The binder covers a surface on a PqqD family protein from Thiotrichaceae that is formed by a small β-sheet and the helices beside it. A short binder strand pairs with the edge of the sheet, the loop before that strand reaches the target's helices, and two binder helices lie across the sheet's face.

Target sequence: MVKPTTRSPLKKEDIVLRDIGDETVLYNPQTKAIHVLNKTSSMVWESCDGKHSLEMIEKKIRDKFEVSSAQDVKEDIIESLNKFSELGLINQ

Starting binder sequence: MPFFDFYTIANNAKAIRYFEFILSASSSGEESEDELAEAEREFVKAVREMREEYEREYLKRKKR

Computed backbone of the complex, before any changes:
Amino acid sequence: MVKPTTRSPLKKEDIVLRDIGDETVLYNPQTKAIHVLNKTSSMVWESCDGKHSLEMIEKKIRDKFEVSSAQDVKEDIIESLNKFSELGLINQ
Amino acid sequence: MPFFDFYTIANNAKAIRYFEFILSASSSGEESEDELAEAEREFVKAVREMREEYEREYLKRKKR
Repeated sequence: MVKPTTRSPLKKEDIVLRDIGDETVLYNPQTKAIHVLNKTSSMVWESCDGKHSLEMIEKKIRDKFEVSSAQDVKEDIIESLNKFSELGLINQ
Repeated sequence: MPFFDFYTIANNAKAIRYFEFILSASSSGEESEDELAEAEREFVKAVREMREEYEREYLKRKKR
């Protein structure tokens, strides 16, 4: 089934974020789950503001991080967004 | 460790209570700077301990 919410993903309003330097920590008060993201995953999360397409997020990652030619960044972002959706962190 | 690394820690009562405390303190707006700084240090310590556990478990799964 195609997921229409991946066009411009949007964080849920009640997700709590804390930056601890090397990582970002998310708390979902609905599930009581704690999610820990490294810097690249954190950039994907921060881009879930309803204003970034998948291609825009990929460009941000490639601009900020050194990406090898073997890395399929777009596929990795899609996987991250699917995980965010499954965990109730972004709107459908 | 992977280029994109994202993991979940469910059912950590200490970390959940800590987040709930931070949310409550932020809502009231009356916590002292010292109390907030101490709470953040304890939070960072708790997250780092959970990360160390995650890394140990990740390496075990990778070997198996």

The structures and binding effects described here are plausible, but all are computed and none is measured. Each variant makes one or more replacements in the binder and is compared with the baseline, the best design up to that point.

## Variant 1: D5E and F6M

With D5E and F6M together, predicted binding is essentially unchanged. Binder Glu5 keeps the backbone hydrogen bonds to target Asn38 and Ser41, though it approaches the like-charged target Glu23. Next along the strand, Met6 retains the ring's contacts with target Leu37, Phe84 and Leu87, exchanging Lys83 for His35. The baseline stays.

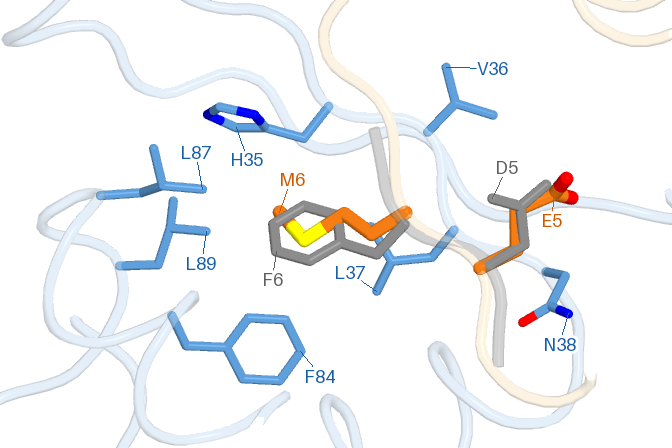
D5E and F6M near target Leu37, Asn38, Phe84 and Leu87, with old side chains gray, new ones orange and target residues blue. Throughout, dashed lines are the polar contacts of just the one model drawn; the discussion ignores those that don't recur across predictions.

## Variant 2: R51K

R51K, in the binder's second helix, comes out level in the prediction and is not kept. Lysine forms the same salt bridge with target Glu23 as arginine, so either positive side chain appears to serve.

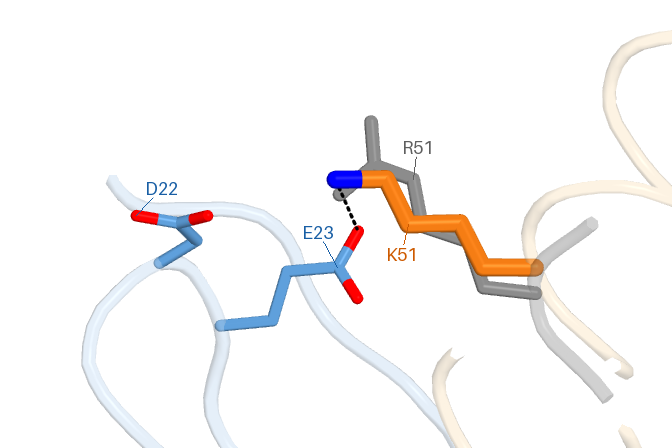
R51K beside target Asp22 and Glu23.

## Variant 3: P2Q and F3N

The loop replacements P2Q and F3N are predicted to weaken binding. Binder Phe3 lies against target Thr40, Ile61, Phe65, Val67 and Gln71, whereas Asn3 keeps only a backbone hydrogen bond to Asn38. Where Pro2 hardly reaches the target, Gln2 adds hydrogen bonds to Thr40 and Gln71. These probably cannot repay the loss of a ring from a largely nonpolar patch, and the pair is dropped.

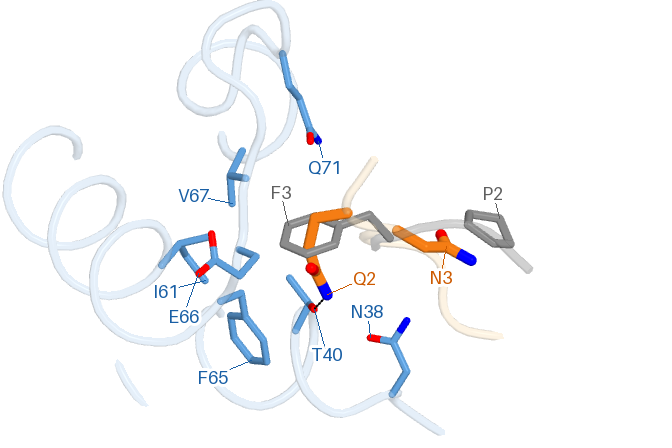
P2Q and F3N with target Asn38, Thr40, Ile61, Phe65, Val67 and Gln71.

## Variant 4: Y7E

Y7E leaves predicted binding about the same. Glutamate gives up the ring's contact with target Val36 but preserves the backbone pairing with it, suggesting that the main chain does much of the work here. Tyr7 remains in the baseline.

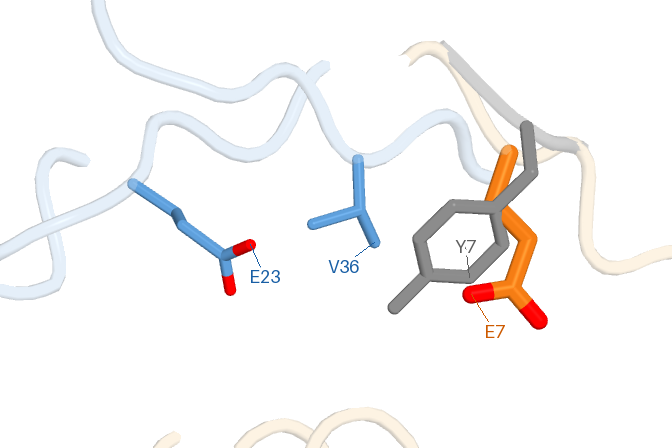
Y7E near target Glu23 and Val36.

## Variant 5: Y7F and S27A

Combining Y7F with S27A is predicted to stabilize the complex. Binder Phe7 meets target Val36 just as tyrosine does, and binder position 27, in the first helix, has no lasting target contact in either form. That helix gains contacts with target Ile20 and Ile34 while losing some with Val16 and Tyr27. The contacts do not show which replacement helps, and both enter the baseline.

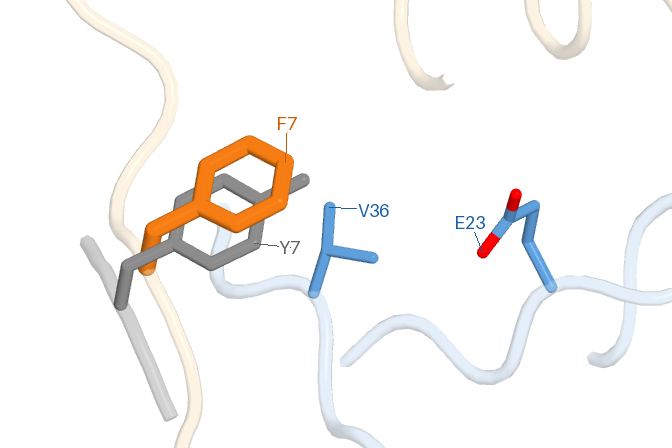
Y7F near target Glu23 and Val36.

## Variant 6: F6D and F7E

F6D with F7E is computed to be strongly unfavorable. Binder Asp6 forms a salt bridge with target Lys83 but abandons Leu37, Phe84 and Leu87, while Glu7 loses the backbone pairing with Val36. Since glutamate alone is tolerated at position 7 in variant 4, the likelier cause is the charge at position 6, facing a hydrophobic patch, perhaps worsened by its acidic neighbor. Neither is retained.

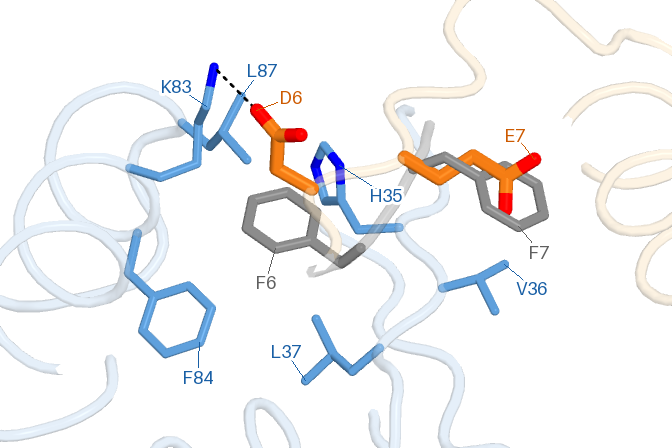
F6D and F7E with target Val36, Leu37, Lys83, Phe84 and Leu87.

## Variant 7: F43K

F43K comes out behind in the prediction and is discarded. From the second helix, binder Phe43 covers target Ile20 and Val25. Lysine keeps only the Ile20 contact and brings a positive charge close to target Arg18, so poorer packing and repulsion may both contribute.

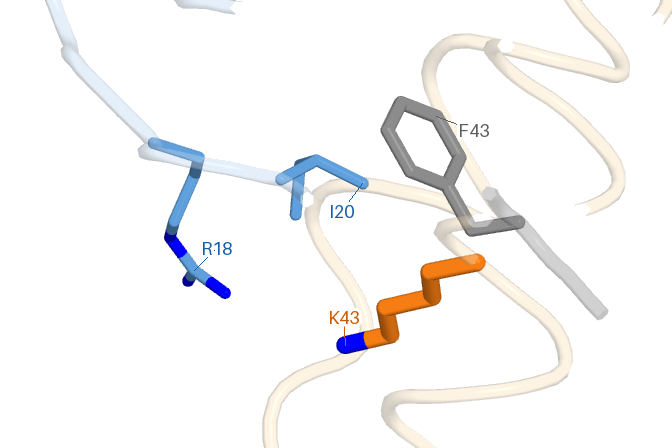
F43K near target Arg18 and Ile20, with the old binder laid onto the new pose.

## Variant 8: F4H and I16V

Predicted binding is reduced by F4H and I16V. Binder Phe4 occupies a pocket formed by target Thr40, Val44, Ile61, Val73, Asp76 and Ile77, but the more polar His4 touches only Ser80. In the first helix, Val16 keeps isoleucine's contact with target Ile34. The vacated pocket is therefore the more likely explanation, and the baseline stands.

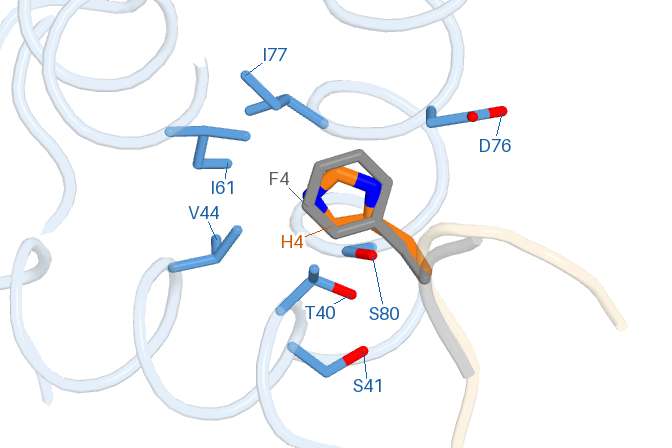
F4H with target Thr40, Val44, Ile61, Asp76, Ile77 and Ser80.

## Variant 9: V44L

V44L, in the binder's second helix, is predicted to strengthen binding greatly. Leucine touches the same target residues as valine, Ile20 and Glu23. Its longer side chain may fit against them more closely, and it is generally better suited to a helix. Elsewhere, binder Glu20 regains a hydrogen bond to target Tyr27, while binder Arg48 loses a salt bridge to target Asp22. These shifts do not fully explain so large a gain. Leu44 joins the baseline.

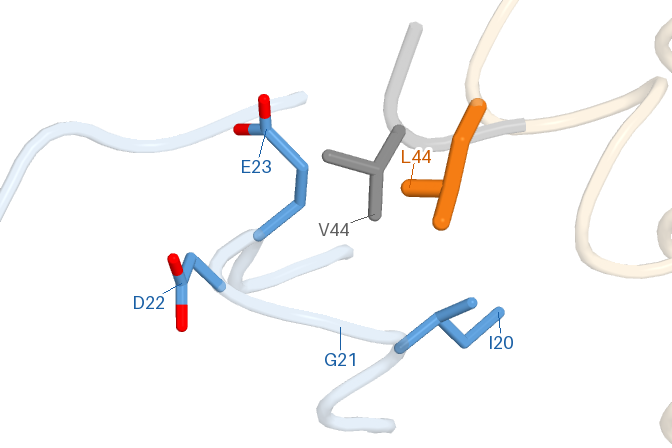
V44L beside target Ile20, Gly21, Asp22 and Glu23.

## Variant 10: F6L

F6L is predicted to destabilize the complex, so Phe6 stays. Leucine still reaches target Leu37, Phe84 and Leu87, and trades Lys83 for His35. Methionine makes these same contacts in variant 1 without a net penalty, so the partners alone do not explain the result. A shorter, branched side chain may fit the patch less well.

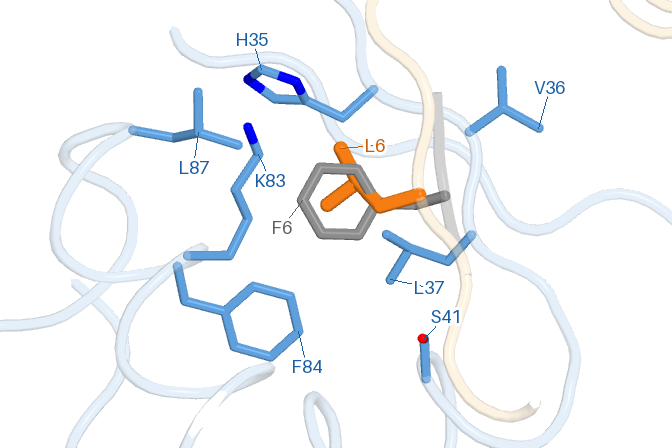
F6L with target His35, Leu37, Lys83, Phe84 and Leu87.

## Variant 11: F4L and D5E

F4L and D5E together come out far behind in the prediction. Binder Leu4 remains in the pocket but no longer reaches target Ile61 or Val73, while Glu5 preserves the backbone hydrogen bonds to Asn38 and Ser41. Binder Glu20 also loses its hold on target Tyr27. An underfilled pocket is a reasonable inference, though Glu5 may share the cost. Both are set aside.

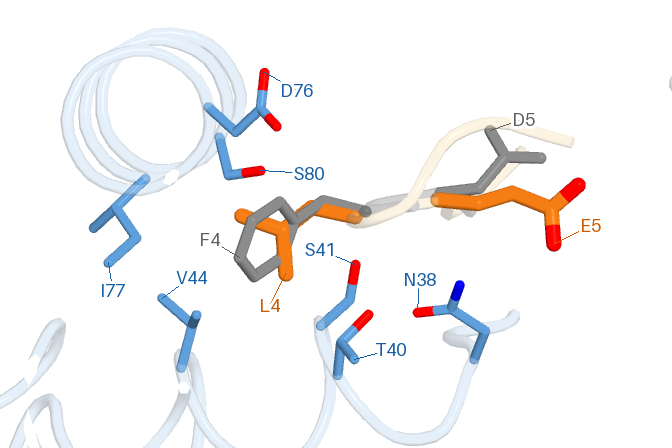
F4L and D5E with target Asn38, Thr40, Ser41, Val44, Asp76 and Ile77.

## Variant 12: F7Y and E20L

For F7Y with E20L, predicted binding is sharply reduced. Binder Tyr7 keeps the contacts with target Val36. In the first helix, Leu20 still touches target Tyr27 but cannot reproduce glutamate's hydrogen bond to it or its salt bridge with target Lys32. Losing these polar links probably matters, although the variant also reverses part of variant 5. The baseline is kept.

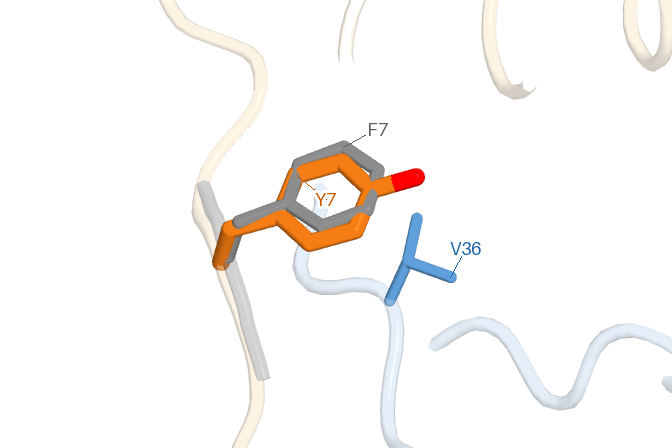
F7Y beside target Val36.

## Variant 13: I9S and F19L

The pair I9S and F19L is computed to be unfavorable and is not adopted. Binder Ser9 maintains the strand's backbone pairing with target Ile34, but with a small polar side chain. In the first helix, Phe19 spans target Arg18, Ile20, Val25, Tyr27 and Ile34, of which Leu19 reaches only Arg18 and Tyr27. Both replacements remove nonpolar bulk, and this variant alone cannot separate their effects.

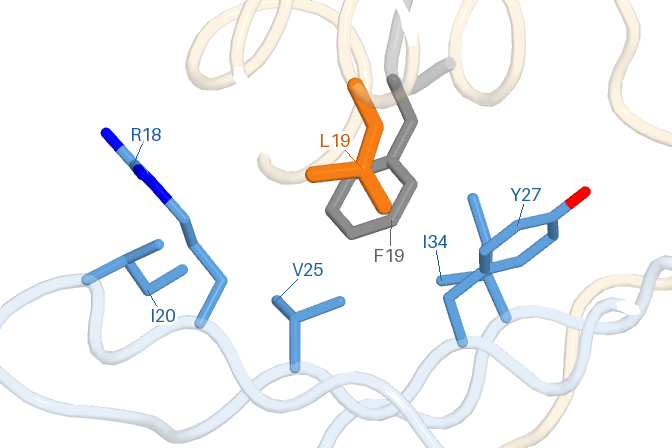
F19L with target Arg18, Ile20, Val25, Tyr27 and Ile34.

## Variant 14: P2N and F4L

P2N and F4L are predicted to weaken binding. Binder Asn2 adds a backbone hydrogen bond to target Asn38, but Leu4 again falls short of target Ile61 and Val73. The same loss beside a different second replacement strengthens the inference that the pocket prefers phenylalanine. Neither change carries forward.

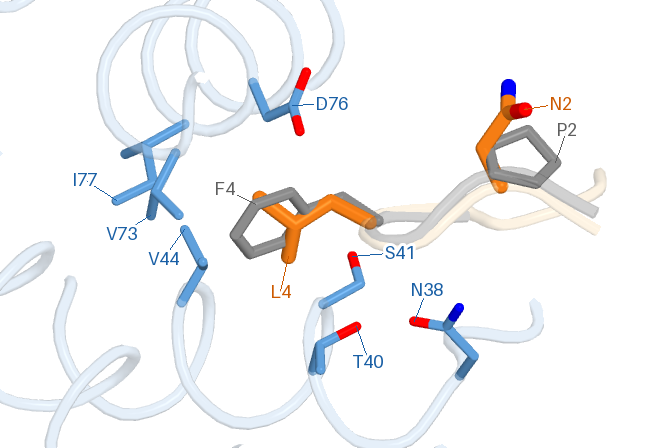
P2N and F4L with target Asn38, Thr40, Val44, Val73, Asp76 and Ile77.

## Variant 15: K14R and F19L

K14R with F19L comes out ahead in the prediction. Binder position 14, in the first helix, makes no sustained target contact as lysine or arginine. Leu19 covers less than phenylalanine, touching only target Tyr27 and Ile34, while binder Ser26 gains a hydrogen bond to target Arg18 and binder Ile16 shifts from target Ile34 to Tyr27. The source of the gain is unclear, but leucine is evidently acceptable here, which casts suspicion on I9S in variant 13. Both replacements pass into the baseline.

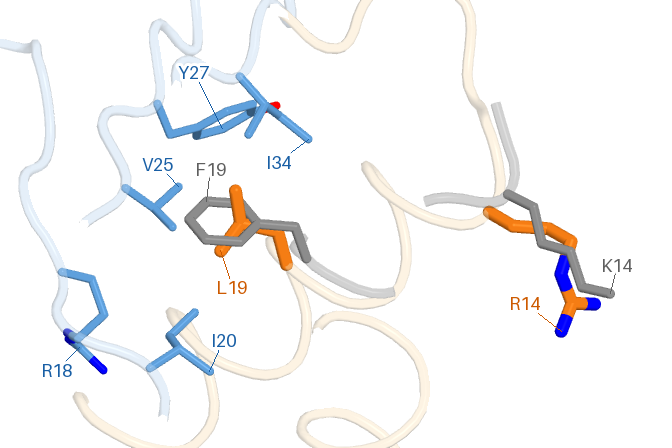
K14R and F19L, with target Arg18, Ile20, Val25, Tyr27 and Ile34.

## Variant 16: F6M

F6M on its own makes no appreciable difference to predicted binding. Methionine again meets target His35, Leu37, Phe84 and Leu87. Its long, flexible chain may adapt to the patch better than leucine does, but it offers no advantage over Phe6, which remains.

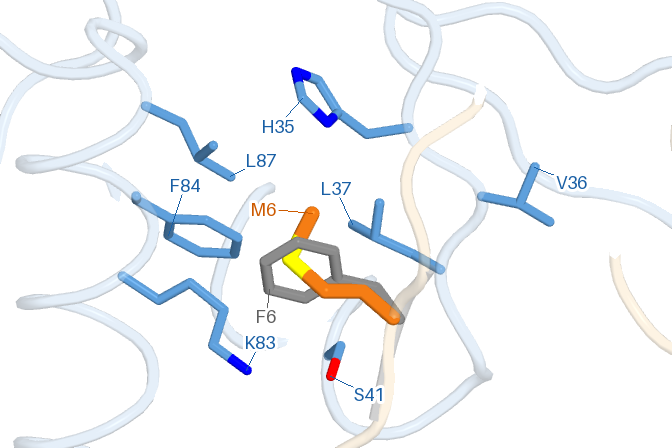
F6M with target His35, Leu37, Lys83, Phe84 and Leu87.

## Variant 17: D5S and S26E

D5S together with S26E is predicted to destabilize the complex. Binder Ser5 keeps the backbone bonds and adds a hydrogen bond to target Asn38, while Glu26 replaces serine's hydrogen bond to target Arg18 with a salt bridge. However, binder Ile22 loses target Ile20, and binder Leu23 loses target Arg18 and Tyr27. The new polar contacts may come at the expense of helix packing. Neither replacement can be singled out, and both are dropped.

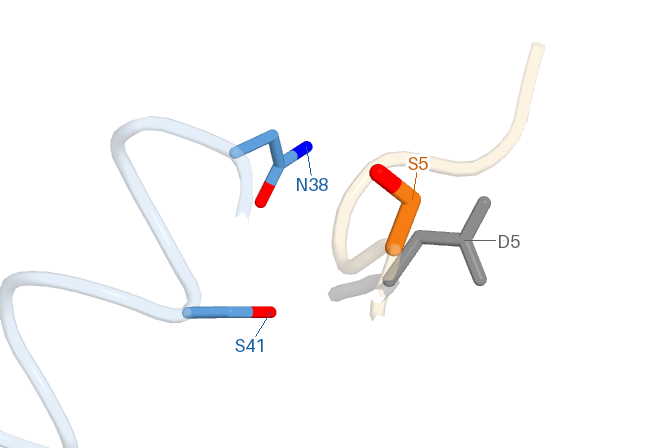
D5S beside target Asn38 and Ser41.

## The resulting design

The best design is variant 15, which carries Y7F, K14R, F19L, S27A and V44L. It comes out far ahead of the starting binder in the prediction, and its interface is modelled with confidence.

Final binder sequence: MPFFDFFTIANNARAIRYLEFILSASASGEESEDELAEAEREFLKAVREMREEYEREYLKRKKR

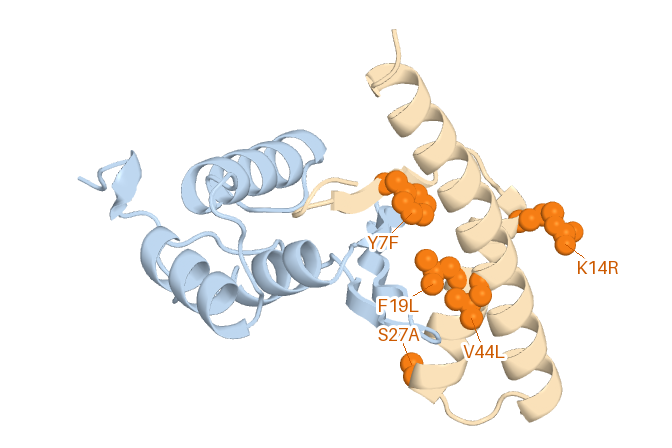
The final complex, with the target pale blue, the binder pale orange and side chains that differ from the start as orange spheres.

## What the target wants

The predictions favor large hydrophobic side chains against the target's helices: phenylalanine at binder position 3 for the Phe65 and Val67 patch, phenylalanine at 4 to reach Ile61 and Val73, and phenylalanine or methionine at 6 against Leu37, Phe84 and Leu87. Binder positions 5, 7 and 9 pair through their backbones with target Asn38, Val36 and Ile34, and the best design has aspartate, phenylalanine and isoleucine there.

Across the sheet, the predictions favor binder Phe43 and Leu44 over target Ile20, with V44L the only replacement computed to help on its own. Leucine suffices at binder position 19. The favored polar contacts are binder Glu20 with target Tyr27 and Lys32, binder Ser26 with target Arg18, and arginine or lysine at binder position 51 with target Glu23.

They argue against polar or charged side chains at binder positions 3, 4, 6 and 43, leucine at 4 or 6, and probably serine at 9 or a nonpolar residue at 20, though much of this evidence comes from paired replacements. On this surface, an added hydrogen bond or salt bridge is not predicted to make up for lost hydrophobic packing.